# Mutations in an antibody Fv against Myxococcia polyhydroxyalkanoic acid synthase

The surface this Fv covers on polyhydroxyalkanoic acid synthase from Myxococcia is largely helical, with loops alongside. It combines small and hydrophobic residues with a polar stretch bearing arginines. All structures are models, and every statement about binding is a prediction drawn from them, not a measurement.

Target: MADIVLNRTHAFPLDIAKAKMARMVESFKNKNPGFVDNVSWAEDGCSAAATGKMFDSRFKVSESTFGVEVDLKGFAAKLAKGMAQSRLERTVAEEFPV

Starting Fv: VH: QVQLQESGPGLVAPSQSLSITCTVSGFSLDDFYINWVRQPPGKGLEWLGMILNDGTTLYNSALKSRLSISKDNSKSQVFLKMNSLHTDDTARYYCARLDLTYIDYWGQGTTLTVSS VL: DIVLTQSPASLSASVGETVTITCRASGNVDYISAWYQQKQGKSPQLLVYYADYLADGVPSRFSGSGSGTQYSLKINSLQPEDFGSYYCQHMDSSTLTFGGGTKLEIK

The two are predicted to dock like this:
């Protein structure tokens, strides 16, 4: 079971939704260079895995949905969960408003 | 720009209570935890406690019985209260923003002197 | 709870020297969370996070390293602005802990 799970529906064209997801992942990586160790992308750009010492995450976008799951690693990460979830919720709401 | 600024009474008598306000700007208290840290003159840093984004509080166990941290998100303010002051509570008091597991921004601090 | 022991408590060095400050955790930690620099009369400032990543604007003469219980901050070619106090920090599930500090003085 993932520690953080967010799912949204969206009405953007898939290429736009993919660009939004890519912007999220790159912004998070660039703002926190020690936090994210690796980012891998599916060939079609519709899913990504971002991992680090404190977390594993999985992003997925379709023509009508966006989803992200995060597993937290270690005691410090568990304490930071509320902060991480709030930021992720805000970023998702900005890129995929309801 | 991220900013934290402490405001407190400066001088307080023993046995009284301390109240310090941390006013923040440039970020949301929904996204970060705020820590209180003190530093007695010539001494090291001592963590007092933190308030999580959901309002949950954690305290240094040695001081927990005398501490209370609260916040008002609508005013972008975090509050520290410490009861039953002693002269060895004399220190510079900082509020500080926690980013995940480390503090990325510190206030300038405010000095508390506990003296008759 | 994890206790962080810094050594040395103080040291004197000249401009241009290289120094190393250590931080030992009382139990195994994934990483120490940060190193802070505090110049006299100023607030602490973040230098290094996650043991070995430099914060924005920190000169490359600073480097962090370590794993398990042993962590170090190295300062190559000391500059006049590097003198001050240095603190390591860790966060666990319920507390945040500072090391006792290392005061770095001009010889």
């Amino acid at each position: 079971m993932a520690d953080i799970v967010l799912n949204r529906t969206h009405a953007f064209p898939l290429d736009i939704a993919k660009a939004k997801m890519a912007r999220m992942v790159e912004s998070f990586k660039n703002k926190n260079p020690g936090f994210v160790d690796n980012v891998s992308w599916a060939e079609d750009g519709c899913s990504a895995a971002a991992t680090g010492k404190m977390f594993d995450s999985r992003f997925k976008v379709s023509e009508s949905t966006f989803g992200v799951e995060v597993d937290l690693k270690g005691f410090a990460a568990k304490l930071a969960k509320g902060m991480a979830q709030s930021r992720l919720e805000r970023t998702v709401a900005e890129e995929f408003p309801v | 720009q991220v900013q934290l600024q402490e405001s407190g009474p400066g001088l307080v008598a023993p046995s009284q209570s301390l109240s310090i306000t941390c006013t923040v700007s440039g970020f949301s208290l929904d996204d970060f935890y705020i820590n209180w840290v003190r530093q007695p003159p010539g001494k090291g840093l001592e963590w007092l406690g933190m308030i999580l984004n959901d309002g949950t509080t954690l305290y240094n166990s040695a001081l927990k019985s005398r501490l209370s941290i609260s916040k008002d998100n609508s005013k972008s303010q975090v509050f520290l209260k410490m009861n039953s002051l002693h002269t060895d509570d004399t220190a510079r008091y900082y509020c500080a923003r926690l980013d995940l597991t480390y503090i990325d921004y510190w206030g300038q601090g405010t000095t508390l002197t506990v003296s008759s | 709870d994890i206790v962080l022991t810094q050594s040395p408590a103080s040291l004197s060095a000249s401009v241009g020297e290289t120094v190393t400050i250590t931080c030992r955790a009382s139990g195994n930690v994934d990483y120490i969370s940060a190193w802070y620099q505090q110049k006299q009369g100023k607030s602490p400032q973040l230098l290094v996070y996650y043991a070995d990543y430099l914060a924005d604007g920190v000169p490359s003469r600073f480097s962090g390293s370590g794993s398990g219980t042993q962590y170090s901050l190295k300062i190559n070619s000391l500059q006049p602005e590097d003198f001050g106090s240095y603190y390591c920090q860790h966060m666990d599930s319920s507390t945040l802990t500072f090391g006792g500090g290392t005061k770095l003085e001009i010889k």

Numbering is sequential along each chain. Binder residues are marked VH or VL, and unmarked residues belong to the target. Each round mutates the current lead, initially the starting Fv.

## Round 1: VH Y33→R

The predicted affinity of the VH Y33→R variant falls far behind the current lead. In CDR-H1, the tyrosine hydrogen-bonds to the backbone of L79, G82 and M83 and rests against L79, A80 and M83. Arginine yields no reliable bound model, probably because a flexible, charged chain cannot replace a ring on this nonpolar surface.

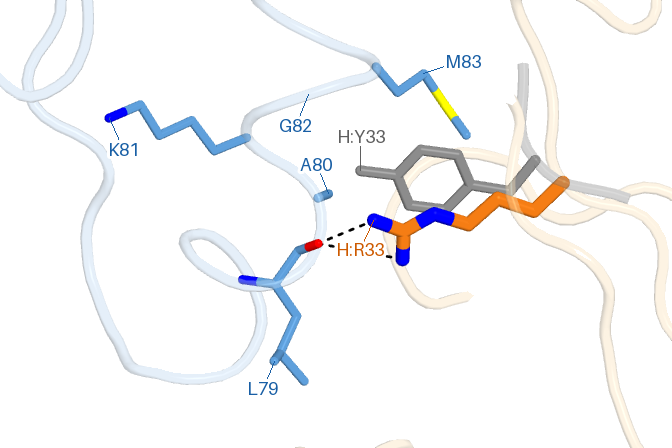
VH Y33→R beside L79 to M83, with the old side chain gray, the new one orange and target residues blue. Each close-up shows one of several predicted models, with close polar atoms joined by dashes; the text goes by what most predictions agree on, which may be fewer bonds.

## Round 2: VH D99→S and VH Y102→F

Swapped into the current lead, VH D99→S and VH Y102→F leave predicted binding about the same. In CDR-H3, the salt bridge from VH D99 to R87 becomes a serine hydrogen bond, suggesting that a small neutral partner can serve. Neither ring at VH 102 contacts the target consistently. The pair is not kept.

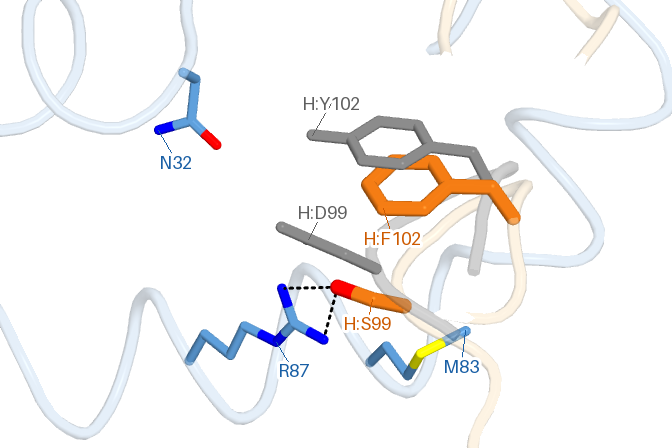
VH D99→S and VH Y102→F, with N32, M83 and R87.

## Round 3: VL Y53→V

For the VL Y53→V variant, the modelled interface binds about as well as before. Both tyrosine and valine at this CDR-L2 position lie against G34, so the contact apparently needs no ring. The lead is unchanged.

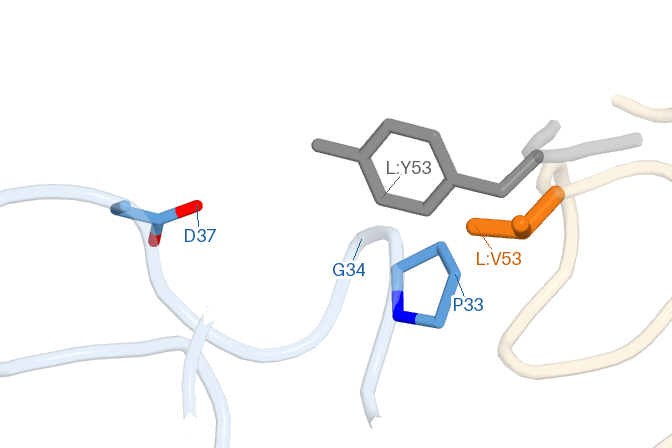
VL Y53→V near P33, G34 and D37.

## Round 4: VL D30→T

In predicted affinity, VL D30→T comes out roughly even with the current lead. The CDR-L1 aspartate only grazes G74, and threonine makes no lasting contact, consistent with a peripheral position. The mutation is not retained.

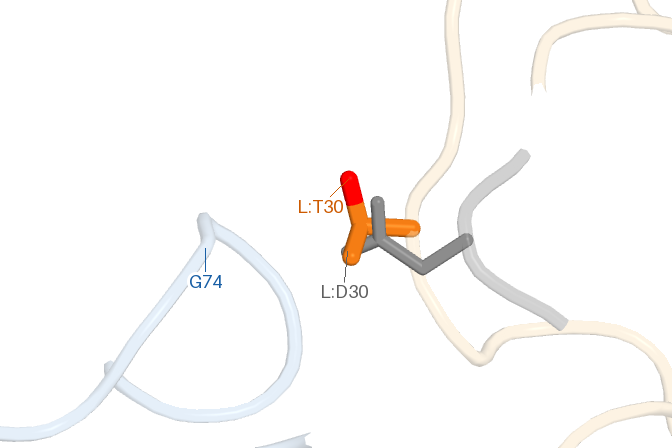
VL D30→T near G74.

## Round 5: VH L52→Y

Introducing VH L52→Y impairs predicted binding. This CDR-H2 position still meets L79, but VH L58 no longer does, and the hydrogen bonds from VH D31 to S86 and VH Y33 to G82 disappear. A new backbone hydrogen bond between VL Y50 and K53 does not compensate. The larger ring may displace its neighbors.

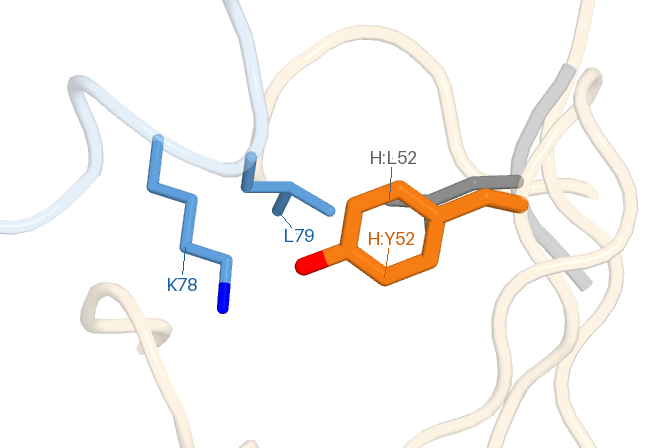
VH L52→Y beside K78 and L79.

## Round 6: VH L52→F and VH L58→I

With VH L52→F and VH L58→I, the interface is predicted to bind worse. Both CDR-H2 leucines contact L79; phenylalanine keeps that contact, whereas isoleucine loses it. Their effects cannot be separated, although this round and the previous one both fit a poor tolerance for rings at VH 52.

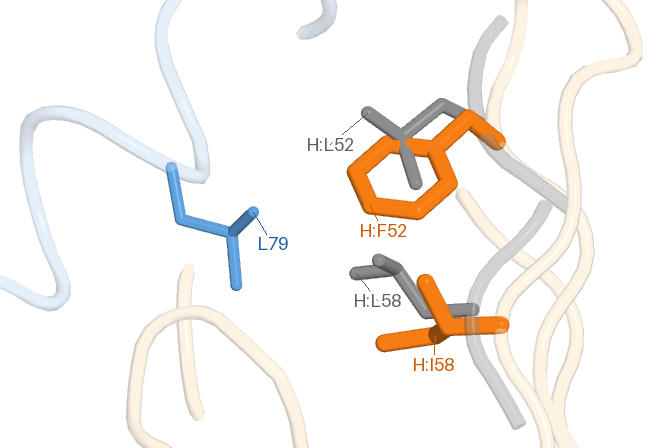
VH L52→F and VH L58→I around L79.

## Round 7: VH N53→D and VH D99→R

The computed affinity of the variant with VH N53→D and VH D99→R trails the current lead by a wide margin. No convincing complex emerges. In the lead, VH N53 of CDR-H2 hydrogen-bonds to the G82 backbone, and VH D99 pairs with R87. Aspartate lacks the amide donor, while arginine would bring bulk and like charge beside R87, so either could be responsible.

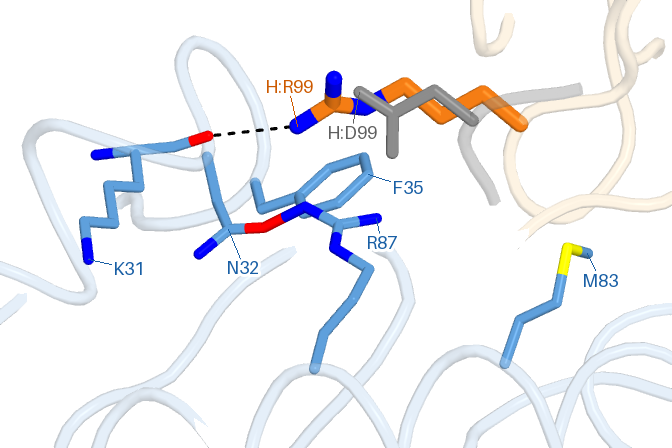
VH D99→R amid K31, N32, F35, M83 and R87.

## Round 8: VH D99→Y

Placed in the current lead, VH D99→Y severely weakens predicted binding. The acidic partner of R87 is removed, and the Fv cannot be positioned with confidence. Since serine is tolerated in round 2, bulk is a likelier cause than lost charge.

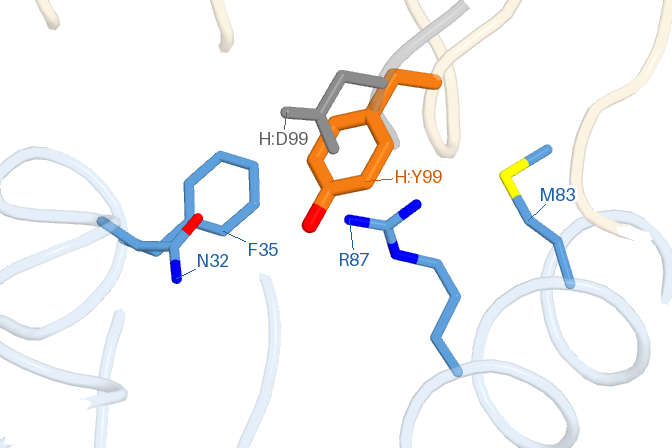
VH D99→Y with N32, F35, M83 and R87.

## Round 9: VH F32→Y

The VH F32→Y interface is expected to bind much as before. Either ring at this CDR-H1 position lies against R87, and the added hydroxyl finds no target partner. The starting Fv remains the lead.

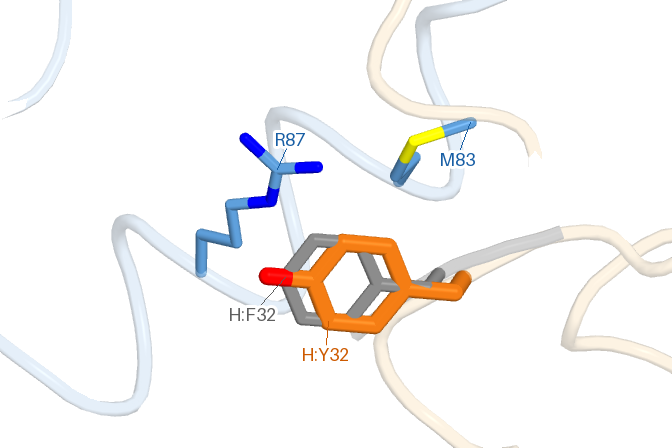
VH F32→Y near M83 and R87.

## Round 10: VH L100→W and VL S93→G

Together, VH L100→W and VL S93→G come out ahead in predicted affinity. In CDR-H3, tryptophan keeps the leucine's contact with F35 and also reaches A84. In CDR-L3, the serine rests on F75, whereas glycine only brushes F75 and L79. Fuller hydrophobic packing by the indole is a plausible explanation, but neither mutation is tested alone. Both enter the current lead.

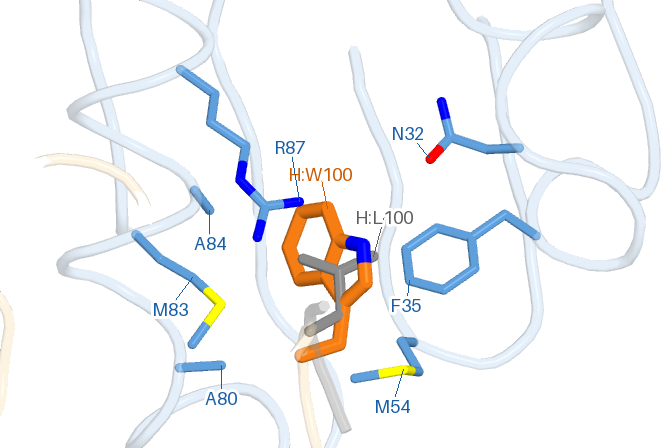
VH L100→W among nearby target residues, including F35, M83 and A84.

## Round 11: VH L58→M

Substituting VH L58→M reduces predicted binding. Methionine still touches L79, but VH T101 loses its contact with A76. The unbranched chain may seat the Fv differently, though the contacts do not establish how. Leucine stays.

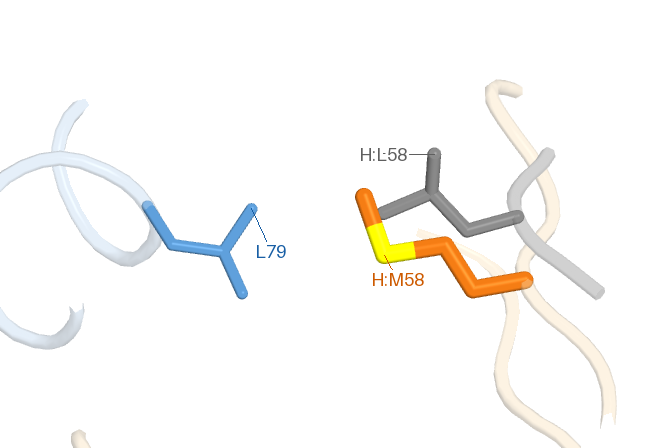
VH L58→M beside L79.

## Round 12: VH T101→I

For VH T101→I, the modelled interface binds better. Both residues at this CDR-H3 position contact M54 and A76, and the neighboring VH W100 now also reaches F28. Isoleucine keeps threonine's β-branch while replacing its hydroxyl with hydrocarbon, which probably suits this nonpolar patch. The mutation joins the lead.

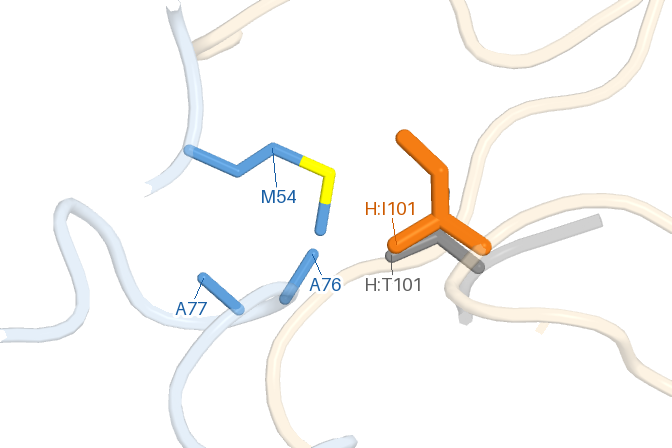
VH T101→I near M54, A76 and A77.

## Round 13: VH D31→Y

The predicted affinity of VH D31→Y exceeds that of the current lead. The CDR-H1 aspartate forms a salt bridge with R90 and a hydrogen bond to S86. Tyrosine gives these up and lies across S86, R87 and R90, retaining the backbone hydrogen bond to R87, while VH N53 gains a hydrogen bond to S86. Ring packing against the arginines, with that new bond, may outweigh an exposed ion pair. The mutation is carried forward.

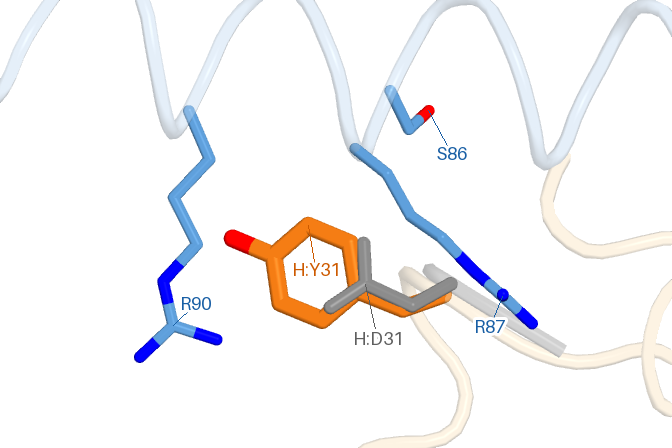
VH D31→Y against S86, R87 and R90.

## Round 14: VH I101→L and VL Y49→F

Swapped in together, VH I101→L and VL Y49→F lower predicted binding. Leucine preserves the contacts with M54 and A76. In the current lead, framework residue VL Y49 hydrogen-bonds to the P33 backbone; phenylalanine lacks the hydroxyl and scarcely reaches P33. That loss may matter, but altered branching at VH 101 could also contribute. Neither is kept.

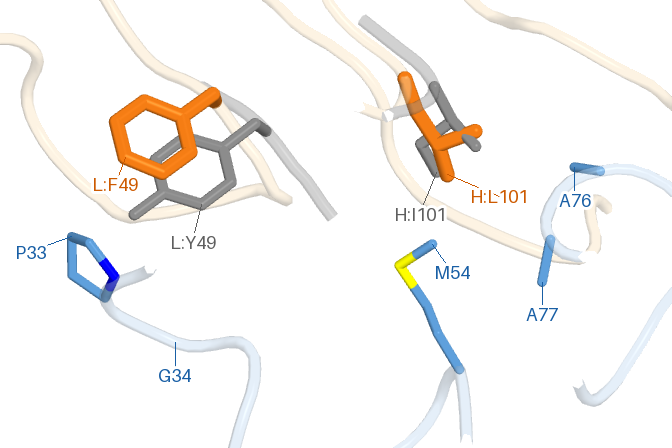
VH I101→L and VL Y49→F, with P33, G34, M54, A76 and A77.

## Round 15: VH N53→S

With VH N53→S, the interface is computed to bind worse. Asparagine lies against G82 and hydrogen-bonds to its backbone and to S86. Serine only skims G82, M83 and S86, and is probably too short to span these partners. The lead stands.

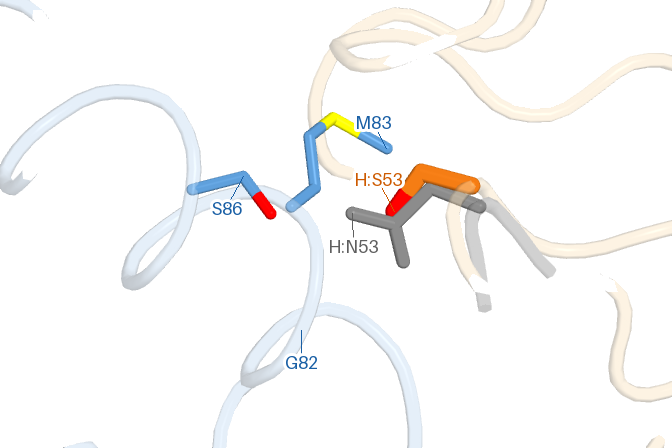
VH N53→S near G82, M83 and S86.

## Round 16: VH M50→E and VL Y49→I

In predicted affinity, the variant with VH M50→E and VL Y49→I lags far behind the current lead. Glutamate in CDR-H2 loses the methionine's contact with L79, VH L58 also leaves L79, and isoleucine cannot hydrogen-bond to P33. VH W100 gains contacts with M54 and A80, to no net benefit. Charge beside a hydrophobic residue is plausibly costly, but the mutations are confounded, and both are dropped.

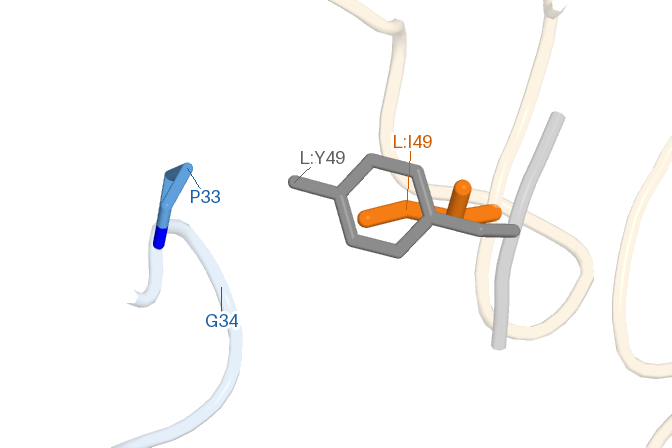
VL Y49→I beside P33 and G34.

## The resulting design and the target's preferences

The best design is the round 13 variant, carrying VH D31→Y, VH L100→W, VH T101→I and VL S93→G. It is predicted to bind far better than the starting Fv, with a confidently modelled interface.

Final Fv: VH: QVQLQESGPGLVAPSQSLSITCTVSGFSLDYFYINWVRQPPGKGLEWLGMILNDGTTLYNSALKSRLSISKDNSKSQVFLKMNSLHTDDTARYYCARLDWIYIDYWGQGTTLTVSS VL: DIVLTQSPASLSASVGETVTITCRASGNVDYISAWYQQKQGKSPQLLVYYADYLADGVPSRFSGSGSGTQYSLKINSLQPEDFGSYYCQHMDGSTLTFGGGTKLEIK

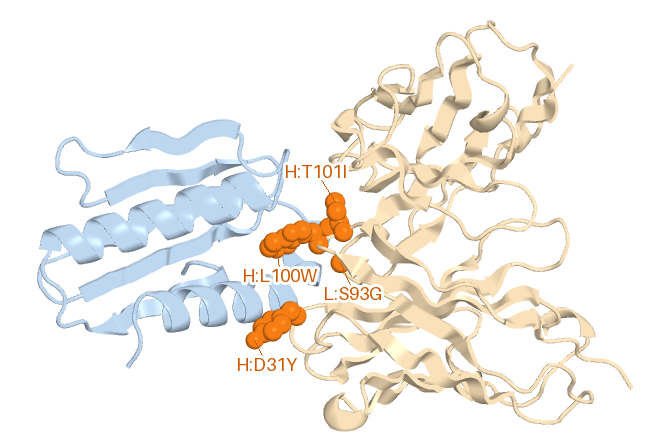
The final complex, with the target pale blue, the binder pale orange and side chains that differ from the start as orange spheres.

The predictions favor an interface built around the target helix from L79 to R90. VH 33 calls for tyrosine, which combines packing with hydrogen bonds to the helix backbone, and VH 53 for asparagine, linking G82 and S86. At VH 31, tyrosine lying across the arginines is preferred to aspartate. VH 99 appears to need a small polar partner for R87.

On the nonpolar surface, the models favor isoleucine at VH 101 against M54 and A76, and tryptophan at VH 100 against F28, F35, M83 and A84, the latter tested only alongside VL S93→G. The methionine and leucines at VH 50, 52 and 58 are best left intact, as is, more tentatively, the hydroxyl of VL Y49. VL 30, VL 53 and VH 32 tolerate the substitutions tried.

The predictions argue against arginine at VH 33, bulk at VH 99, rings at VH 52, a shortened side chain at VH 53 and, probably, charge beside L79.